# Substitutions at the interface of a nanobody designed against a LAGLIDADG homing endonuclease

The target is a LAGLIDADG homing endonuclease from Araneoidea.

Target sequence, possibly a single domain of the protein: MNEKEKRGLAELLGEMSVQDLIEIANLTTNHLAKYDVGVRSNVVINDIIENASTSSEILHRQKVLKDVLYKYLKKNGVAVKAKGRRQDYIRSCLTLWGTTDHLKIDNDENTRQTRSGRIHI

Starting nanobody, numbered sequentially along the chain: ELQLVESGGGLVQAGGSLTVSCAASGFTFFGSAVGWSRQAPGKERELVAAILFDFTAEYADTVKGRFTISRDNAKNTLYLQMNSLKPEDTAMYYCAKIRSVVSGRADYWGQGTQVTVSG

Here is the predicted structure of the unmutated complex.
Amino acid sequence: MNEKEKRGLAELLGEMSVQDLIEIANLTTNHLAKYDVGVRSNVVINDIIENASTSSEILHRQKVLKDVLYKYLKKNGVAVKAKGRRQDYIRSCLTLWGTTDHLKIDNDENTRQTRSGRIHI
Amino acid sequence: ELQLVESGGGLVQAGGSLTVSCAASGFTFFGSAVGWSRQAPGKERELVAAILFDFTAEYADTVKGRFTISRDNAKNTLYLQMNSLKPEDTAMYYCAKIRSVVSGRADYWGQGTQVTVSG
Repeated sequence: MNEKEKRGLAELLGEMSVQDLIEIANLTTNHLAKYDVGVRSNVVINDIIENASTSSEILHRQKVLKDVLYKYLKKNGVAVKAKGRRQDYIRSCLTLWGTTDHLKIDNDENTRQTRSGRIHI
Repeated sequence: ELQLVESGGGLVQAGGSLTVSCAASGFTFFGSAVGWSRQAPGKERELVAAILFDFTAEYADTVKGRFTISRDNAKNTLYLQMNSLKPEDTAMYYCAKIRSVVSGRADYWGQGTQVTVSG
């Protein structure tokens, strides 16, 4: 993740309950840690950020609700409709952070097979 | 490639102070969780201090108030200032790229620098 993604994602996740953050961290880290009652949100957010491959992976988690995305976008001066689709809010966050939706990309190199050297999107 | 090179270890008297340093290459500390772990003979490695993505510092209870972690992003260097040293602080000190602060798991750590506190 780039620096803009990390900062933006951390701000967005900071609006969520620690219980929802723990669920995301468990999925993202494959249950690497056990989170005790009273754990601080920034510690859980750190584990999410350090283990996520992309910010889009996190935005697509079930617990990242439409109202969290909308509130974040409004707070950051992005024009969004109050009755918009969740997928449009996710795209707006990614655009704000200068990245794209990488939900299922297996990367690492020019993964494509074409001779043009272009990767699949 | 990731390289973490610790330095500044040595022998110090109880109640004394020492600073250990870690030079990193192959990644930037900025925006990464980084920290210090230690391993005493016959004991498991333990995370003693970390700087999180938001620049807050976390400390093990055994060193809180005595140790201070800091970093210089321009030099890509991590520091651990150790004050009021006790014989129990004798260990090999490892710089680490932290995967999880809660579990203490690291993605990578260096060769270590020995700190020996004599009473």

All structures and effects on binding described here are computed, and none is measured.

## 1. Positions 99 and 100

With phenylalanine in place of Arg99 and tyrosine in place of Ser100, both in CDR3, the nanobody is predicted to bind far more weakly than the starting design, which remains the reference. Arg99 hydrogen-bonds to target Asn51 and Ser100 to target Asp47, and both rest against target Leu32. The candidate has no reliable placement on the target. Aromatic rings may be too bulky for this largely polar patch, although their separate effects are unknown.

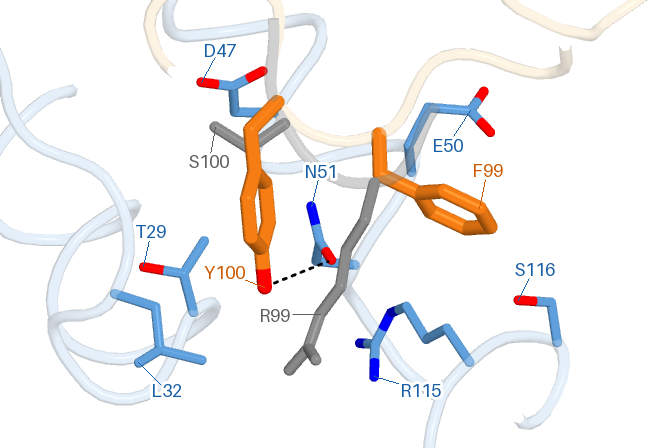
Phenylalanine in place of Arg99 and tyrosine in place of Ser100, with old side chains gray, new ones orange and target residues, including Leu32, Asp47 and Asn51, blue. The close-ups each come from a single predicted structure, whose polar contacts are dashed; the text goes by what most predictions agree on, which may be fewer bonds.

## 2. Positions 53 and 105

Leucine in place of Phe53 in CDR2, together with valine in place of Arg105 in CDR3, is expected to help. Leu53 keeps the backbone hydrogen bond to target Asn46 and the packing against Asn46 and Ile49, while exchanging target Ala10 and Ile45 for Glu50. Val105 meets target Leu32 as the arginine does, and binder Arg99 gains packing against target Asn51. The smaller leucine may fit the helix surface better, but this comparison cannot divide the credit. The candidate becomes the reference.

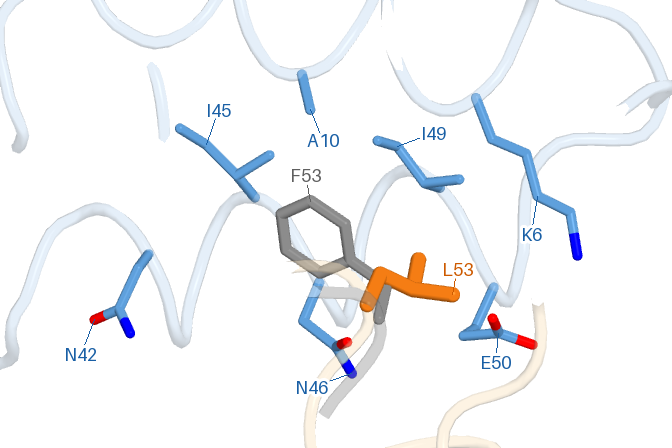
Leucine in place of Phe53, with target Ala10, Ile45, Asn46, Ile49 and Glu50.

## 3. Position 56

The candidate with leucine in place of Thr56, in CDR2, is predicted to bind much more weakly and is discarded. In the reference, threonine hydrogen-bonds to target Asn42. Leucine has no hydroxyl and would bring a larger, nonpolar group up to that amide, which may be why no dependable binding mode emerges.

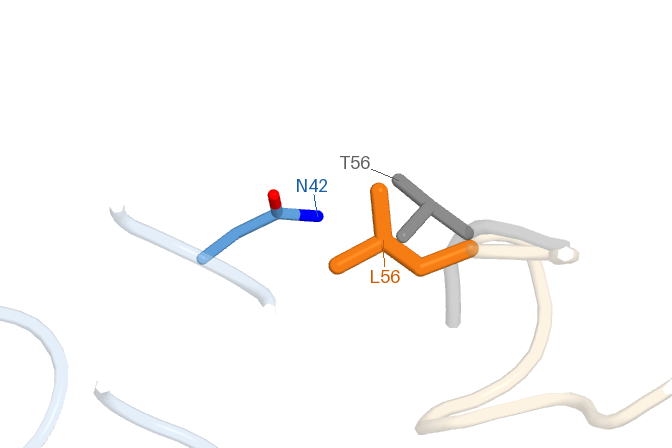
Leucine in place of Thr56, superimposed on the reference pose beside target Asn42.

## 4. Position 33

With serine in place of the binder's Ala33, in CDR1, the modelled interface improves greatly. Alanine lies against target Glu50 and hydrogen-bonds to it through the backbone. Serine preserves this arrangement and adds side-chain hydrogen bonds to target Asn46 and Glu50. The gain probably comes from a hydroxyl that reaches polar partners on the helix while adding little volume. This candidate is the new reference.

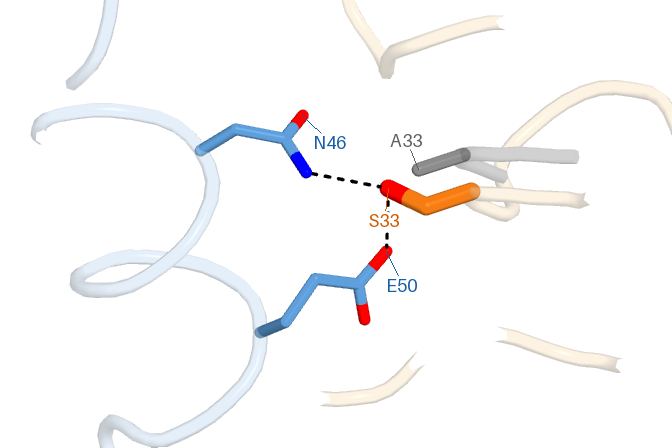
Serine in place of binder Ala33, with target Asn46 and Glu50.

## 5. Positions 97 and 103

Phenylalanine in place of Lys97 and leucine in place of Ser103, both in CDR3, are together expected to hurt severely, and neither is kept. Lys97 only grazes target Glu50 in the reference, although the two form a salt bridge in the starting design. Ser103 sits against target Leu32 and Ala33. The candidate cannot be positioned with confidence, so lost charge complementarity and crowding at position 103 both remain possible causes.

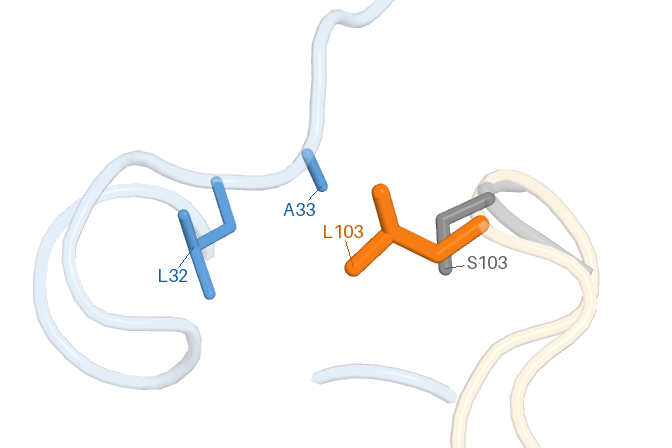
Leucine in place of Ser103, with target Leu32 and Ala33.

## 6. Positions 99 and 101

When CDR3 carries histidine in place of Arg99 and leucine in place of Val101, the modelled interface deteriorates sharply. Locally, nothing is lost: His99 adds a side-chain hydrogen bond to target Asn51, and Leu101 retains its contacts with target Val43 and Asp47 while also reaching Asn46. In CDR2, however, Leu52 leaves target Val43, and Asp54 and Thr56 lose their hydrogen bonds to target Asn42. The larger leucine may displace that loop, though histidine could also contribute. The reference stands.

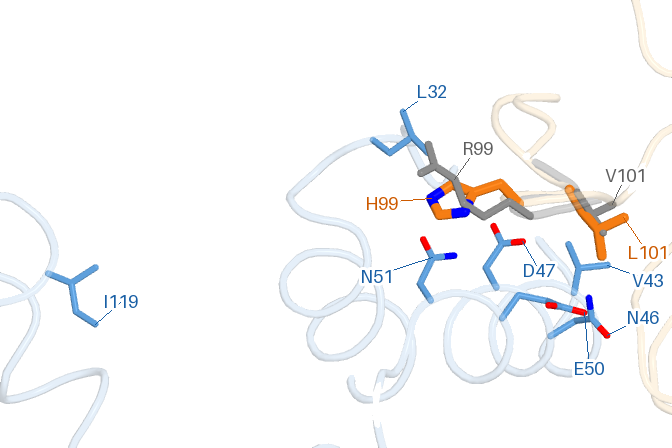
Histidine in place of Arg99 and leucine in place of Val101, with target Val43, Asn46, Asp47 and Asn51.

## 7. Positions 53 and 99

Histidine in place of Leu53 in CDR2, combined with asparagine in place of Arg99 in CDR3, gives a candidate predicted to bind far more weakly. It adopts no convincing pose and is set aside. A polar ring may cover target Ile49 less well than leucine, and the short asparagine may fail to reproduce arginine's packing against target Asn51.

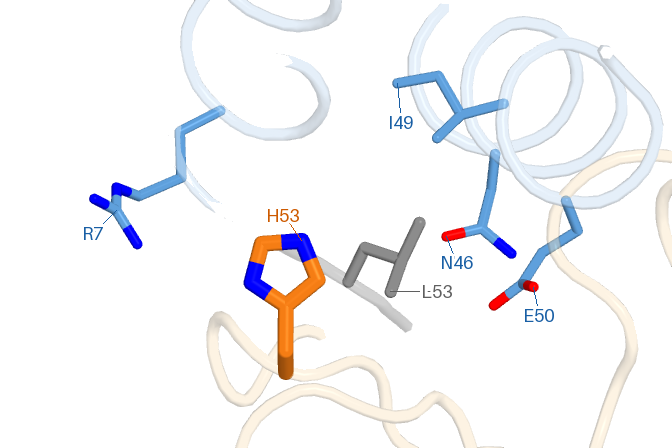
Histidine in place of Leu53, overlaid on the reference pose with target Arg7, Asn46, Ile49 and Glu50.

## 8. Positions 52 and 105

The pairing of tyrosine in place of Leu52 in CDR2 with methionine in place of Val105 in CDR3 is expected to hurt greatly, leaving the reference unchanged. Leu52 rests on target Val43 and Asn46, and Val105 on target Leu32; the candidate's own contacts are unresolved. Because position 105 accommodates a long arginine in the starting design, the tyrosine ring is the likelier obstacle, though it is not tested alone.

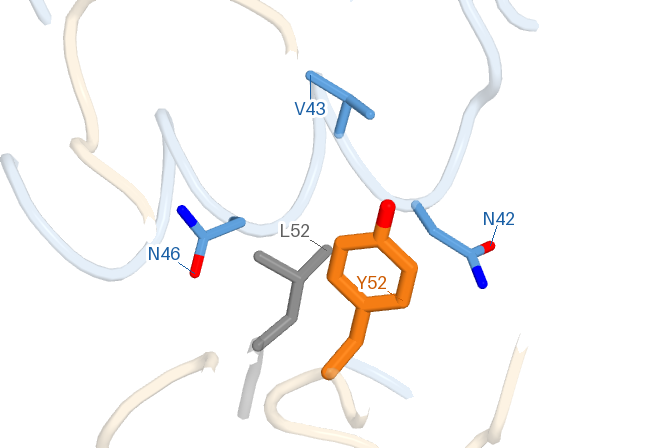
Tyrosine in place of Leu52, with target Asn42, Val43 and Asn46.

## 9. Position 56

Serine in place of Thr56 leaves predicted binding essentially unchanged. Either CDR2 residue hydrogen-bonds to target Asn42, suggesting that a small hydroxyl-bearing side chain suffices and that threonine's methyl group adds little. The reference keeps threonine.

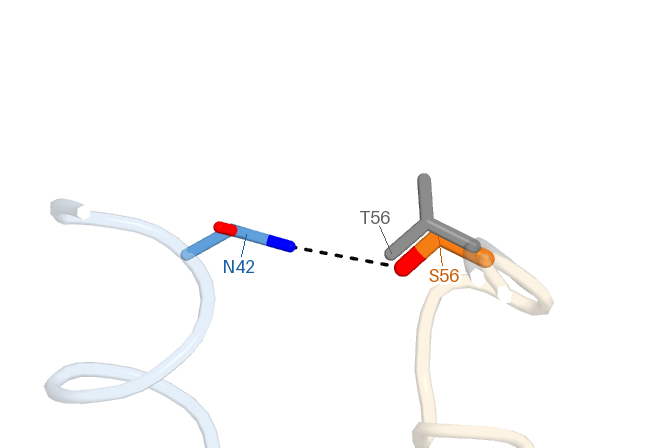
Serine in place of Thr56, with target Asn42.

## 10. Position 29

Leucine in place of Phe29, in CDR1, is expected to make little difference. Neither side chain makes lasting contact with the target, which is consistent with a neutral exchange of hydrophobic residues. Phe29 is retained.

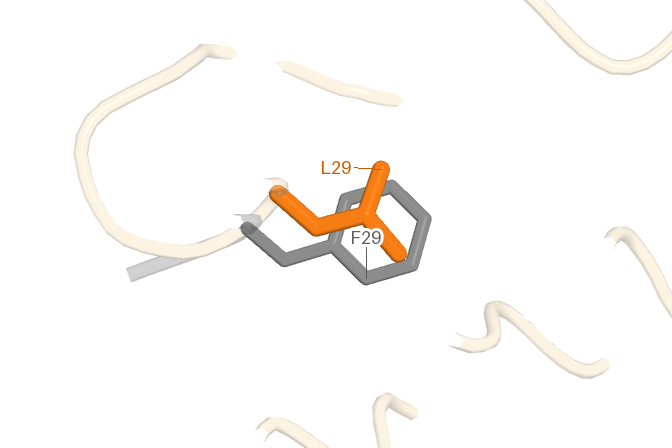
Leucine in place of Phe29, with no target residue near enough to be drawn.

## 11. Positions 53 and 105

With serine in place of Leu53 in CDR2 and leucine in place of Val105 in CDR3, the modelled interface deteriorates drastically, and no trustworthy pose remains. Serine is probably too small and polar to replace leucine against target Asn46, Ile49 and Glu50. The substitution beside target Leu32 is chemically milder but may share in the loss. Neither is carried forward.

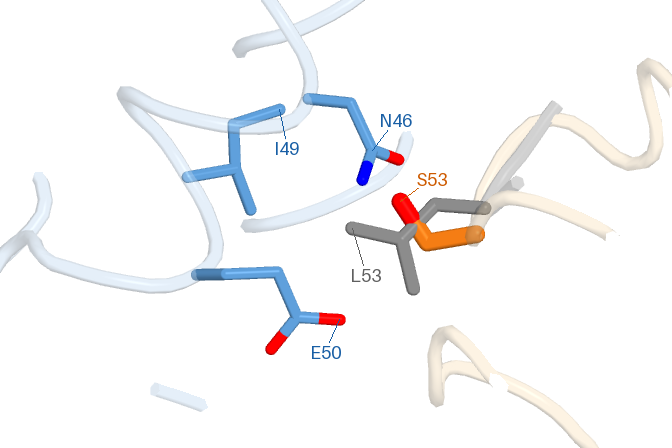
Serine in place of Leu53, superimposed on the reference pose with target Asn46, Ile49 and Glu50.

## 12. Position 53

Phenylalanine in place of Leu53 restores the starting CDR2 residue, and the candidate is predicted to bind more weakly. The ring reaches target Lys6 and Ala10 and still meets Asn46 and Ile49, but it gives up Glu50, while binder Asp54 loses its hydrogen bond to target Asn42. This single substitution isolates an advantage for leucine, plausibly a closer fit against the helix bearing Glu50. Leu53 stays.

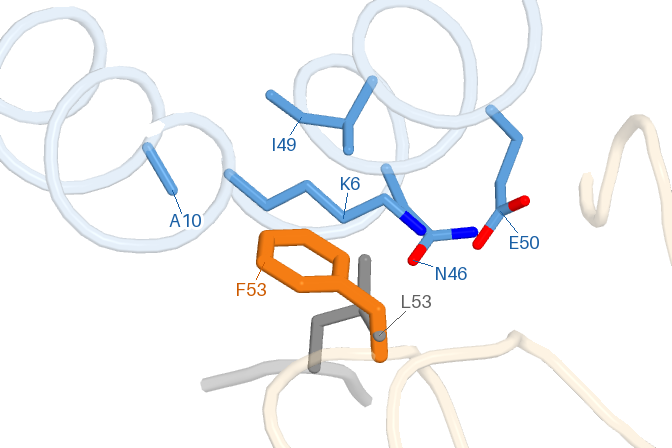
Phenylalanine in place of Leu53, with target Lys6, Ala10, Asn46, Ile49 and Glu50.

## 13. Position 100

Arginine in place of Ser100, in CDR3, is expected to hurt and is not adopted. Serine touches target Leu32 and hydrogen-bonds to Asp47. Arginine instead lies along target Thr29, Asp47 and Asn51, forming no salt bridge despite its charge. Binder Val102 gains a backbone hydrogen bond to target Asp47 but loses target Ala33, and binder Ser103 separates from target Leu32 and Ala33. The long side chain appears to lift CDR3 away from this target loop.

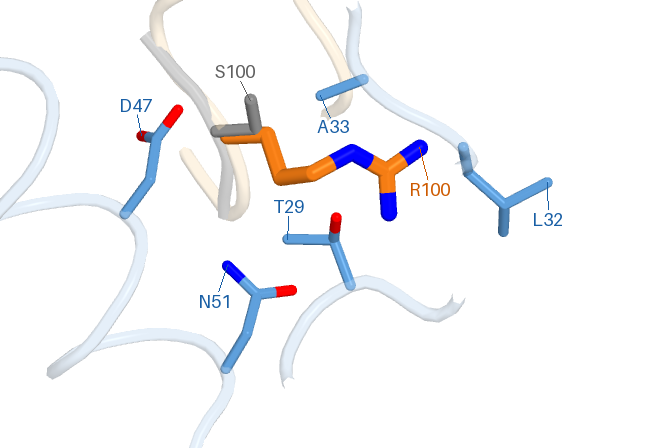
Arginine in place of Ser100, with target Thr29, Leu32, Ala33, Asp47 and Asn51.

## 14. Positions 33 and 52

A candidate with arginine in place of Ser33 in CDR1 and threonine in place of Leu52 in CDR2 is predicted to bind much more weakly. Its position on the target is uncertain, and the reference is retained. Arginine could in principle pair with target Glu50, but it probably cannot fit where serine bridges Asn46 and Glu50. Threonine also offers less nonpolar surface to target Val43.

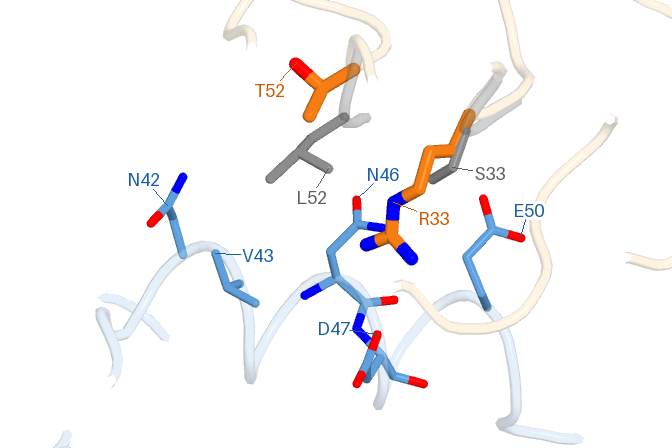
Arginine in place of Ser33 and threonine in place of Leu52, overlaid on the reference pose with target Val43, Asn46 and Glu50.

## 15. Position 54

With asparagine in place of Asp54, in CDR2, the modelled interface is about as good as before. Aspartate hydrogen-bonds to target Asn42, whereas asparagine only brushes it, and the bond from binder Thr56 also disappears. In possible compensation, binder Glu58 gains a hydrogen bond to Asn42 and binder Val102 meets target Val43. Asn42 thus seems able to change partners at little cost. The reference keeps Asp54.

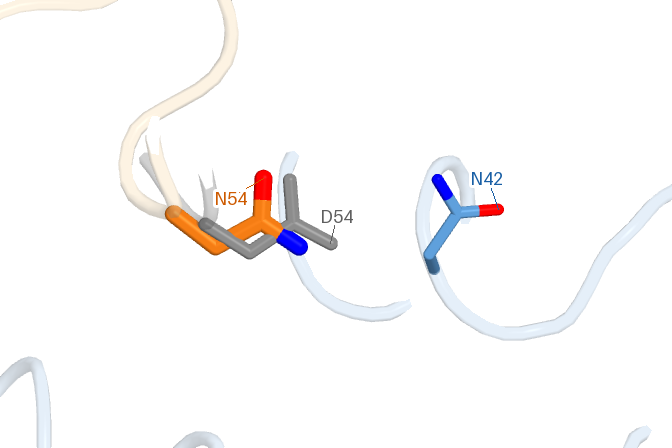
Asparagine in place of Asp54, with target Asn42.

## 16. Positions 55 and 102

Glycine in place of Phe55 in CDR2 and alanine in place of Val102 in CDR3 yield a candidate predicted to bind more tightly, which becomes the reference. Position 55 has no persistent target contact before or after. Ala102 keeps valine's contact with target Tyr35 but not with target Ala33, and binder Asp54 loses its hydrogen bond to target Asn42. These contacts do not explain the gain. Glycine might ease the CDR2 turn, but neither substitution is tested alone.

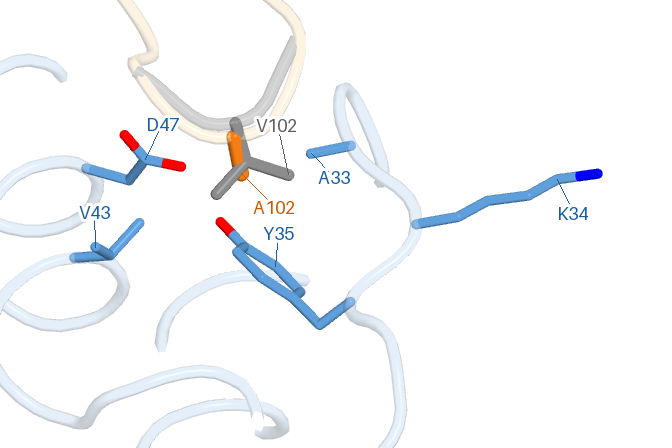
Alanine in place of Val102, with target Ala33, Tyr35, Val43 and Asp47.

## 17. Positions 33 and 53

Tyrosine in place of Ser33 in CDR1, alongside asparagine in place of Leu53 in CDR2, is expected to hurt severely. No well-defined complex results, and the reference holds. Tyrosine's hydroxyl probably lies too far from the backbone to reproduce serine's bonds to target Asn46 and Glu50, while asparagine would set a polar amide against target Ile49. Either could account for the loss.

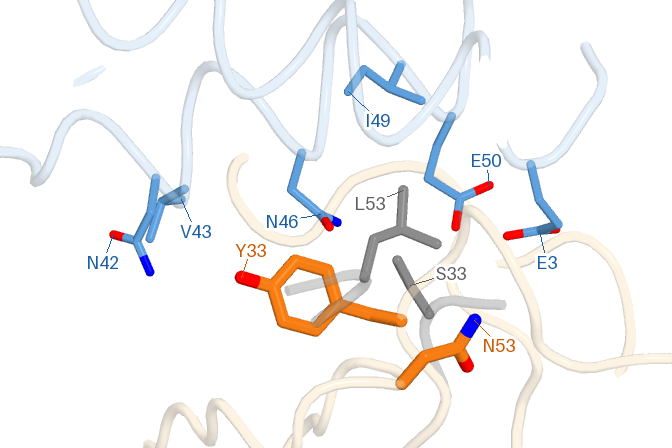
Tyrosine in place of Ser33 and asparagine in place of Leu53, superimposed on the reference pose with target Asn46, Ile49 and Glu50.

## What the predictions favor

The best design is candidate 16, which is predicted to bind far more tightly than the starting nanobody and has a confidently modelled interface. It differs from the start at Ser33, Leu53, Gly55, Ala102 and Val105.

Final sequence: ELQLVESGGGLVQAGGSLTVSCAASGFTFFGSSVGWSRQAPGKERELVAAILLDGTAEYADTVKGRFTISRDNAKNTLYLQMNSLKPEDTAMYYCAKIRSVASGVADYWGQGTQVTVSG

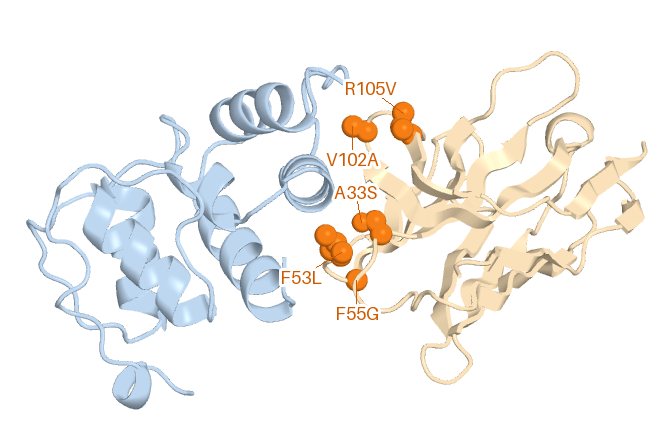
The final complex, with the target pale blue, the binder pale orange and side chains that differ from the start shown as orange spheres.

The predictions favor compact side chains against the target's helical face from Asn42 to Asn51. The clearest gain comes from serine at binder position 33, whose hydroxyl bonds to target Asn46 and Glu50. Position 53 favors a medium aliphatic residue over target Ile49, with leucine preferred to phenylalanine. Small hydroxyl-bearing residues suit position 56, facing target Asn42, and position 100, facing target Asp47.

The surrounding contacts are less directly tested. Binder Leu52 and Val101 cover target Val43, binder Glu58 and Lys97 form salt bridges with target Arg40 and Glu50 respectively, and binder Arg99 lies against target Asn51. Small residues at binder positions 102, 103 and 105 meet the target loop containing Leu32, Ala33 and Tyr35.

The main thing to avoid is added bulk: phenylalanine at binder position 53, leucine at 56 and arginine at 100 are each expected to hurt. Large residues at 33, polar residues at 53 and replacements for Leu52, Lys97, Arg99, Val101 or Ser103 are also disfavored, though only on the evidence of paired substitutions. Throughout, the predictions favor side chains that fit without disturbing their neighbors over those that simply touch more of the target.